User: Which surface of the target, a pyridoxamine 5'-phosphate oxidase family protein, is in play for this 93-residue minibinder?

Target: MCQRAWSKRDIRPCSTGRTAASVKAMETLTHDECVQLLQYQSFVGRVGFIVDGRPLVLPVNYLAEDDGIVFCTESGTKLSALSAGAPVAFEVDASRPLYHSGWSVVVQGTAREIVDPVQLDRLRRGPLKSWAVHPSEHWVRISIDEISGRKLPES

Starting binder: QTIVISRDDFDDIVFEARSNVDGMDNDEYQRALARELFRRYGDEFKDPLDLVDDDGSPRVEIEFERDDDGRWVAVVDIRDKDGNIYVPTITIQ

Backbone model:
């Protein structure tokens, strides 16, 4: 199946006199662009971390706050690996097939369980809902120690 | 077409969109975001358009950019039933 559709009204000229069809090269995102994408463009990401010496990737619904990336997880081996200052990677991406474009953002950070009752109460009232079937849910925050991103610009 | 939305109003829109999505489906989040934007501001477009295909798939995509003044702008790409693409600009202040 063709994943992309051309529209002539979406073609933007390049600065070097190339045709109206854009040449696709990856561009580096600024810090502010990365933060904006995390906050508003998506709500699903992937946490990369180590469990028993092996890499694992956990898809999560997340919330990007000023002081980090927040998500819920269940009790168990994954929470144990994430709760006490583990180094983690966090990644978000999206594509816009209509414009043959896309982006990705990677955060390097440290995961810690949120245990402060005031923070937990605020988060439970927020938009990152925990499902009612998970009364023993745990909330994890990933600090944003480093952030970087790349985009494939519109064609 | 330019629509100006305060940052507080946009955060409300994001809150509502996230609150209406059950799973791990970013496409569903994007659809919820587009629906809430058009619920609140759809009459400000010259010719309001359908937001979804017959199967419920969104005809609307949203991407955030900086304008020349450094303000965040939501670029909302709307495809009508005939495949024509309209790009209104939503400025977030």
């Amino acid at each position: 199946m063709c994943q992309r559709a051309w529209s002539k009204r979406d073609i933007r000229p390049c600065s070097t006199g190339r045709t109206a069809a854009s040449v696709k090269a990856m561009e580096t995102l600024t810090h502010d662009e990365c933060v904006q994408l995390l906050q508003y463009q998506s709500f699903v990401g992937r946490v990369g971390f180590i469990v028993d010496g092996r890499p694992l990737v956990l898809p999560v619904n997340y919330l990007a706050e000023d002081d980090g990336i927040v998500f819920c997880t269940e009790s168990g081996t994954k929470l144990s690996a994430l709760s006490a200052g583990a180094p983690v990677a966090f990644e978000v991406d999206a594509s816009r097939p209509l414009y043959h474009s896309g982006w990705s953002v990677v955060v390097q950070g440290t995961a810690r369980e949120i245990v402060d009752p005031v923070q937990l109460d605020r988060l439970r009232r927020g938009p990152l809902k925990s499902w009612a079937v998970h009364p023993s849910e745990h909330w994890v925050r990933i600090s944003i120690d480093e952030i970087s991103g790349r985009k494939l610009p519109e064609s | 077409q330019t629509i100006v939305i305060s940052r507080d109003d946009f955060d409300d829109i994001v809150f509502e969109a996230r609150s209406n999505v059950d799973g791990m489906d970013n496409d569903e989040y994007q659809r919820a975001l587009a629906r809430e934007l058009f619920r609140r501001y759809g009459d400000e477009f010259k010719d309001p358009l359908d937001l979804v295909d017959d199967d419920g798939s969104p005809r609307v995509e949203i991407e955030f950019e900086r304008d020349d003044d450094g303000r965040w702008v939501a670029v909302v790409d709307i495809r009508d039933k005939d495949g024509n693409i309209y790009v209104p600009t939503i400025t977030i202040q």

Model: The site spans a helix and loop from target Glu33 to Phe43, neighbouring strands, and the loop around Pro127. All structures and outcomes here are computed predictions, untested by experiment. Each round's substitutions are made in the best binder so far, the template.

User: The starting binder has no reliable placement, so its contacts are unknown. What does p.Glu63Tyr + p.Phe64Tyr + p.Ile85Glu do?

Model: Predicted binding is about the same. With these changes to strand 2 and a loop, the binder still cannot be placed reliably, and the template stays.

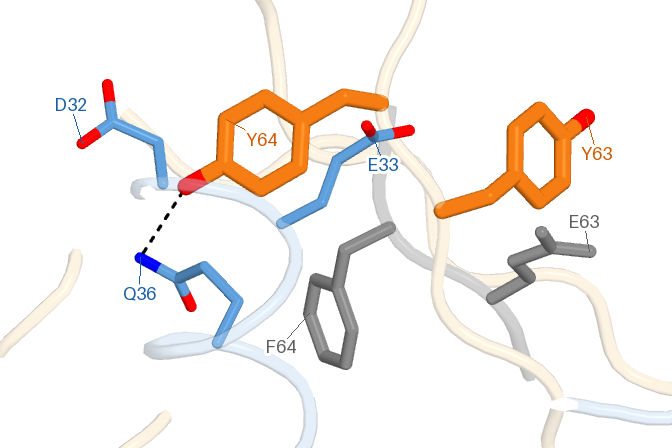
Binder p.Glu63Tyr + p.Phe64Tyr near target Asp32, Glu33 and Gln36, with the old binder overlaid on the new pose, old side chains gray, new ones orange and target residues blue. These views use one predicted model apiece and draw its polar contacts as dashes; the text goes by what most predictions agree on, which may be fewer bonds.

User: And p.Arg18Lys + p.Ser19Ala, in helix 1, also without known contacts?

Model: This design is predicted to bind far more tightly and becomes the template. Lys18 hydrogen-bonds to the backbone of target Gln39 and rests against Phe43 and Pro127, while Ala19 also meets Pro127. A slimmer charged tip and a methyl group may suit this nonpolar patch, though neither is tested alone.

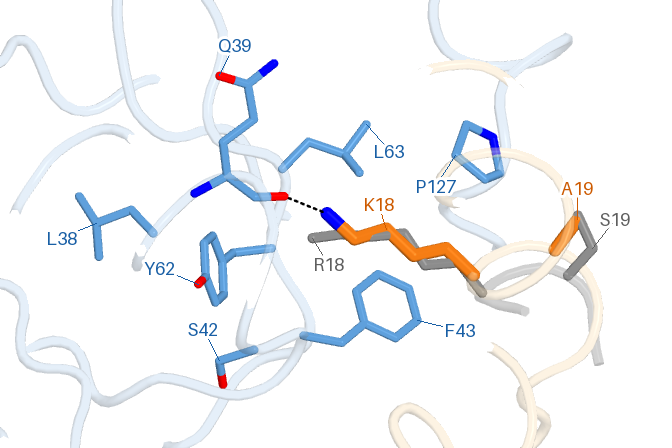
Binder p.Arg18Lys + p.Ser19Ala beside target Gln39, Phe43 and Pro127.

User: What about p.Asp11Tyr + p.Gly23Gln + p.Phe64Leu? Asp11 in helix 1 hydrogen-bonds to target Tyr40, the loop backbone at Gly23 bonds to target Asn61, and Phe64 contacts target Gln36.

Model: It is predicted to bind far more weakly and is dropped. Tyr11 and Gln23 only graze those partners, while Leu64 contacts target Gln36 and Tyr40. The lost hydrogen bonds are a plausible cause.

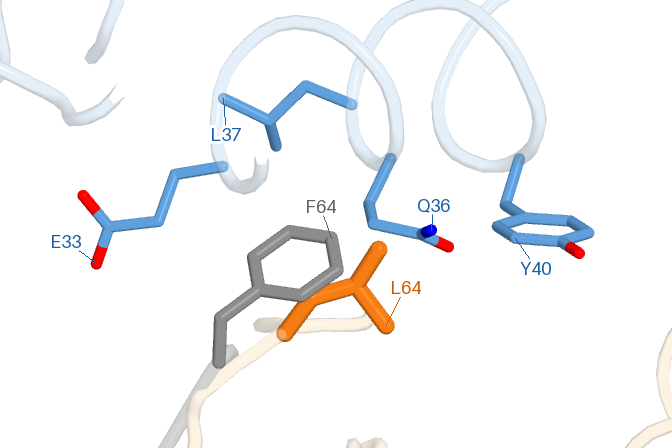
Binder p.Phe64Leu beside target Glu33, Gln36, Leu37 and Tyr40.

User: Binder Phe10 lies against target Tyr40, and Ile62 against target Gln41, with a backbone hydrogen bond too. How does p.Phe10Met + p.Ile62Gln fare?

Model: The pair is predicted to weaken binding, so the template stays. Met10 still meets Tyr40, and Gln62 keeps the backbone bond but loses the packing. This patch may prefer an aromatic ring at 10, a branched hydrocarbon at 62, or both.

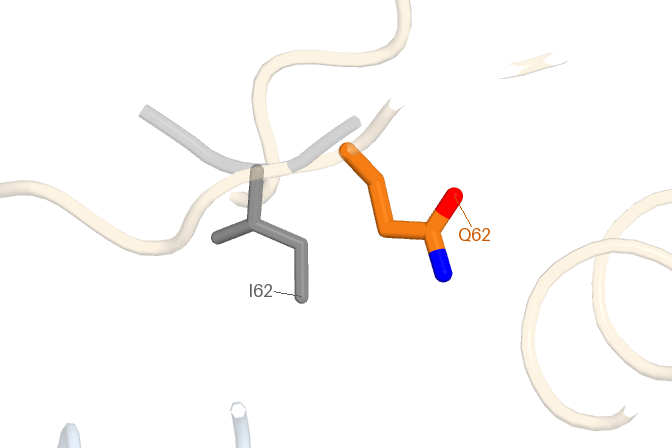
Binder p.Ile62Gln, with the old binder overlaid on the new pose.

User: And p.Asp22Ser + p.Met24Leu + p.Asp77Lys? Only Met24, in the loop, has steady contacts, with target Val44, Pro59 and Val60.

Model: Predicted binding hardly changes, and none is kept. Leu24 holds those contacts and adds target Asn61, and Ser22 brushes target Trp131. Lys77, in strand 3, contacts target Leu98 and Tyr99, hydrogen-bonds to Leu98's backbone and forms a salt bridge with Glu154. Why these additions bring no gain is unclear.

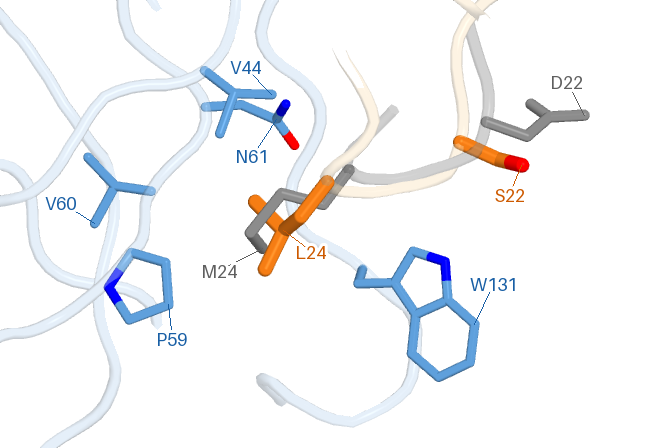
Binder p.Asp22Ser + p.Met24Leu beside target Val44, Pro59, Val60 and Trp131.

User: What of p.Met24Arg + p.Tyr29Gly? Met24 covers that same patch, while Tyr29 in helix 2 lies along target Tyr40 through Phe43, hydrogen-bonding to Tyr40's backbone.

Model: Binding is predicted to be far weaker, and the variant is discarded. It has no dependable placement. Putting charge on a hydrophobic patch and removing a broadly contacting ring could each be responsible.

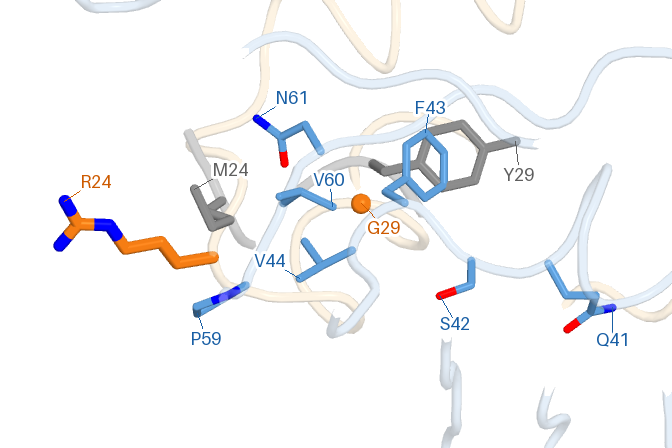
Binder p.Met24Arg + p.Tyr29Gly with target Gln41, Phe43, Val44 and Pro59.

User: Binder Arg7 touches target Tyr40, and Trp72 in strand 3 touches target Asp32, Glu33 and Gln36. What follows from p.Arg7Lys + p.Trp72Phe?

Model: It is predicted to bind about as tightly, leaving the template unchanged. Lys7 hydrogen-bonds to Tyr40, while the smaller Phe72 only skims target Thr30. A gain may offset a loss.

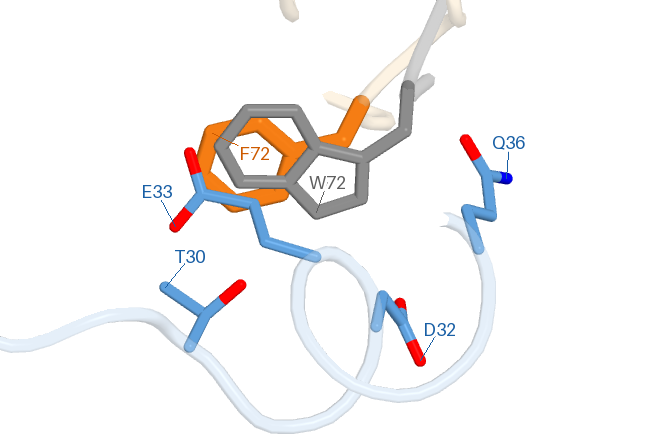
Binder p.Trp72Phe near target Thr30, Asp32, Glu33 and Gln36.

User: And p.Phe10Tyr + p.Gln30Asp? Phe10 contacts target Tyr40, and Gln30 in helix 2 hydrogen-bonds to the backbone of target Gln41.

Model: This is predicted to weaken binding and is not kept. Tyr10 still contacts Tyr40. Asp30 trades the hydrogen bond for a salt bridge with target Arg96, but binder Glu61 loses its own bridge to Arg96, and binder Glu65 approaches the like-charged target Glu154. The new bridge may merely displace an existing one.

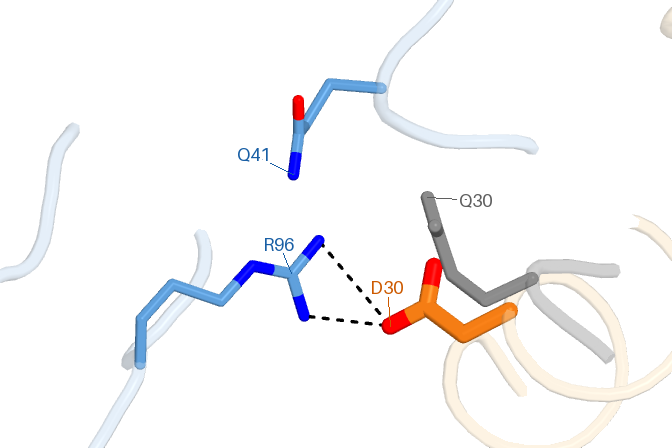
Binder p.Gln30Asp with target Gln41 and Arg96.

User: How about p.Phe15Ile + p.Tyr29Arg + p.Glu61Asp? Phe15 sits against target Gly126 and Pro127, Tyr29 along target Tyr40 through Phe43, and Glu61 pairs with target Arg96.

Model: The design is predicted to bind far more weakly and is set aside. Its position becomes uncertain, as with the earlier replacement of Tyr29. That suggests the ring matters, although other substitutions accompany it both times.

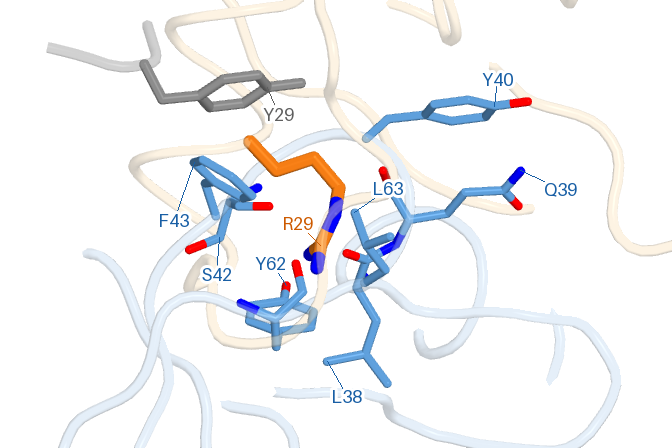
Binder p.Tyr29Arg, overlaid on the earlier pose, near target Tyr40, Ser42 and Phe43.

User: Binder Val14 in helix 1 contacts target Tyr40, and Phe64 contacts target Gln36. What does p.Val14Ile + p.Phe64Val do?

Model: Weaker binding is predicted, so the template stands. Ile14 keeps Tyr40, Val64 meets Tyr40 instead of Gln36, and binder Ile85 gains target Leu98. Valine may be too short to replace the ring along the target helix.

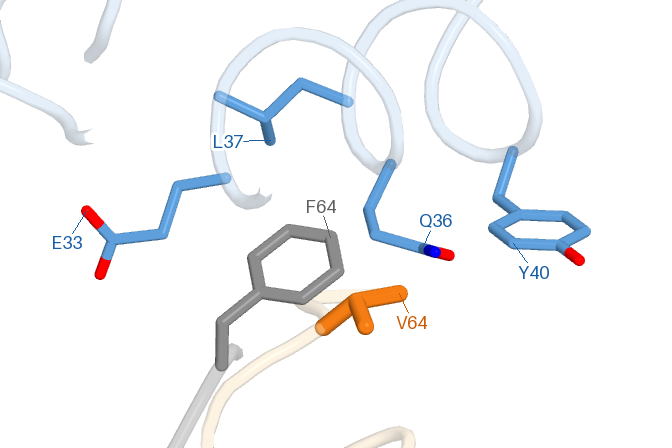
Binder p.Phe64Val beside target Glu33, Gln36, Leu37 and Tyr40.

User: And p.Arg7Lys + p.Ala19Ser + p.Val76Ile? Arg7 meets target Tyr40, Ala19 meets target Pro127, and Val76 in strand 3 has no steady partner.

Model: Predicted binding is essentially level, and nothing carries forward. Lys7 grazes target Gln39 and Tyr40, Ser19 grazes target Pro127 and Lys129, and Ile76 finds no partner. Binder Met24 loses target Val44. Tolerance of serine at 19 hints that Lys18 matters more in the earlier gain.

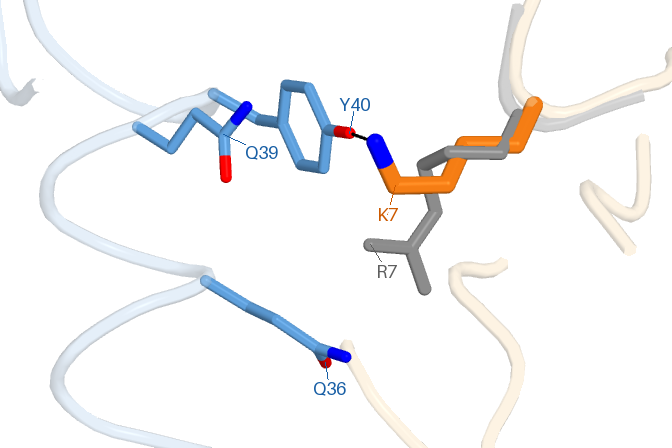
Binder p.Arg7Lys near target Gln36, Gln39 and Tyr40.

User: What about p.Asp22Ser + p.Gln30Glu + p.Arg79Leu? Gln30 bonds to target Gln41's backbone, and the others lack steady contacts.

Model: Together they are predicted to strengthen binding, giving a new template. The pose shifts, Glu30 forms a salt bridge with target Arg96, and Ser22 and Leu79 lightly touch target Trp131 and Tyr99, respectively. Binder Arg59 nears the like-charged Arg96, while binder Glu61 and Trp72 lose packing against target Arg96 and Glu33. Glutamate may reach Arg96 more comfortably than aspartate, but its contribution is not isolated.

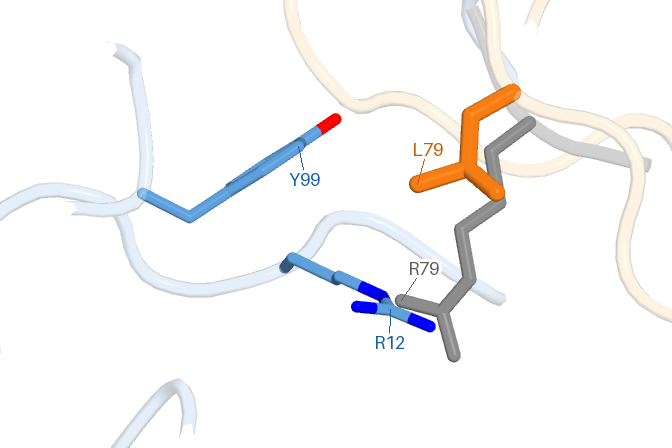
Binder p.Arg79Leu near target Arg12 and Tyr99, with the old binder overlaid on the new pose.

User: Binder Arg66 in strand 2 has a salt bridge with target Asp32, and Val76 has no steady contact. How does p.Arg66Asn + p.Val76Ile fare?

Model: It is predicted to bind more tightly and becomes the template. Neither new residue steadily touches the target, but the binder shifts. Its Ile62 gains target Leu37 and Gln41, and its Phe64 trades target Tyr40 for Glu33. Better seating of strand 2 may outweigh the lost bridge.

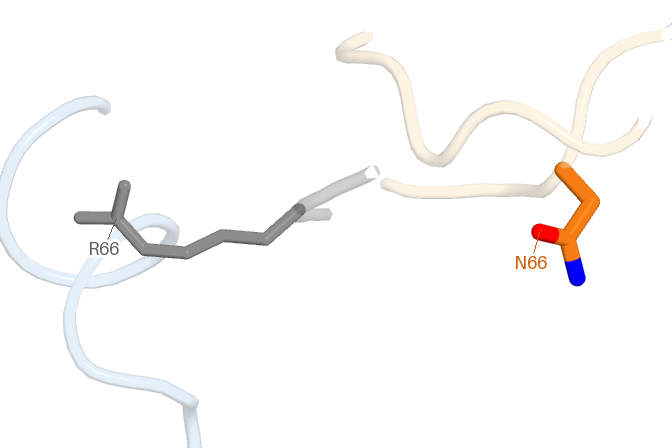
Binder p.Arg66Asn, with the old binder overlaid on the new pose.

User: And p.Val21Ala + p.Trp72Phe? Loop residue Val21 contacts target Phe43, and Trp72 rests against target Glu33 and hydrogen-bonds to it.

Model: The pair is predicted to weaken binding and is dropped. Ala21 keeps Phe43, and Phe72 contacts target Asp32 and Glu33 but has no ring nitrogen to donate the bond. Binder Met24 loses target Val44, and Ile62 loses target Leu37. These losses may outweigh new hydrogen bonds from binder Gly23 and Asn26 to target Asn61 and Gln41.

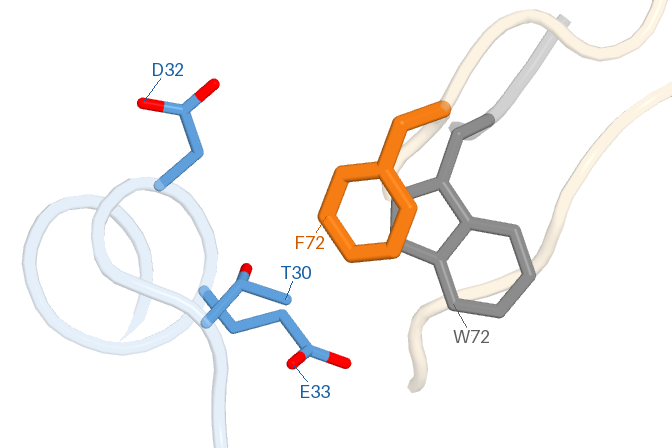
Binder p.Trp72Phe beside target Thr30, Asp32 and Glu33.

User: What does p.Met24Leu + p.Ile62Pro + p.Val75Thr do? Met24 touches target Val44, Pro59, Val60 and Trp131, Ile62 touches target Leu37, Tyr40 and Gln41, and Val75 has no steady partner.

Model: It is predicted to bind far more weakly, so the template remains. In a shifted pose, Leu24 loses Val44 and Trp131 but gains target Asn61, Pro62 retains only a backbone bond to Gln41, and Thr75 finds no partner. Binder Val60 loses its backbone bond to Gln41, and Phe64 slides from target Glu33 and Gln36 to Tyr40 and Gln41. Since Leu24 is tolerated in an earlier round, proline distorting strand 2 is a reasonable suspect.

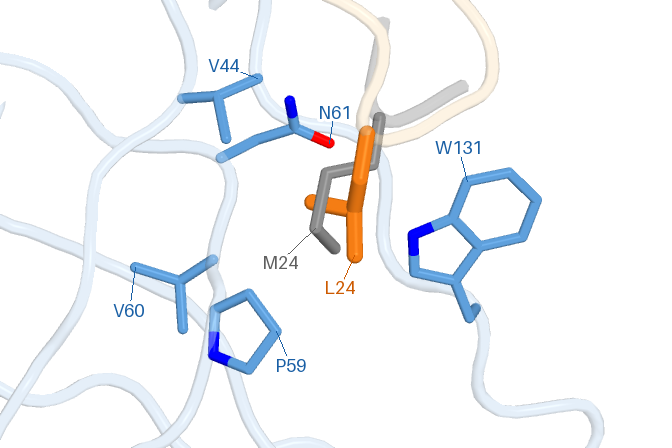
Binder p.Met24Leu beside target Val44, Pro59, Val60, Asn61 and Trp131.

User: Which design is best overall?

Model: The one carrying p.Arg18Lys + p.Ser19Ala + p.Asp22Ser + p.Gln30Glu + p.Arg66Asn + p.Val76Ile + p.Arg79Leu. It has a confidently modelled interface and is predicted to bind far more tightly than the start.

Final binder: QTIVISRDDFDDIVFEAKANVSGMDNDEYERALARELFRRYGDEFKDPLDLVDDDGSPRVEIEFENDDDGRWVAVIDILDKDGNIYVPTITIQ

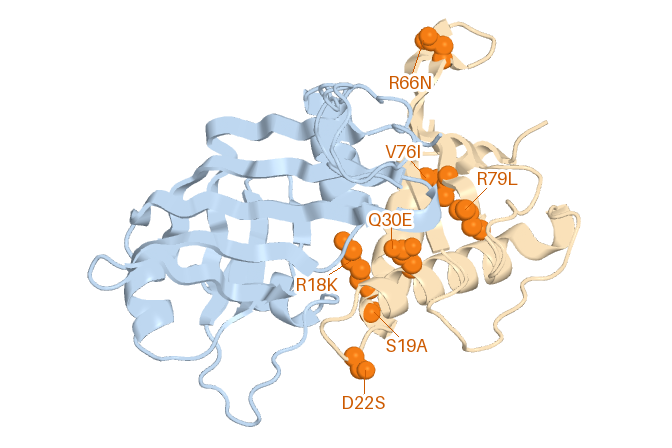
The final complex, with the target pale blue, the binder pale orange and side chains that differ from the start as orange spheres.

User: What does this target want from a binder?

Model: The predictions favor hydrophobic cover around target Tyr40 through Phe43, supplied by binder Phe10, Val14, Val21, Tyr29 and Ile62, with hydrogen bonds from Asp11, Lys18, Asn26 and the strand 2 backbone. They also favor Phe15 and a small residue at 19 against target Pro127, a flexible nonpolar side chain at 24, glutamates at 30 and 61 facing target Arg96, and Phe64 and Trp72 beside target Glu33.

Because substitutions come in groups, these preferences are inferences. The predictions argue against removing the ring at binder position 29, placing charge at 24, putting a polar residue or proline at 62, and shrinking the side chain at 64.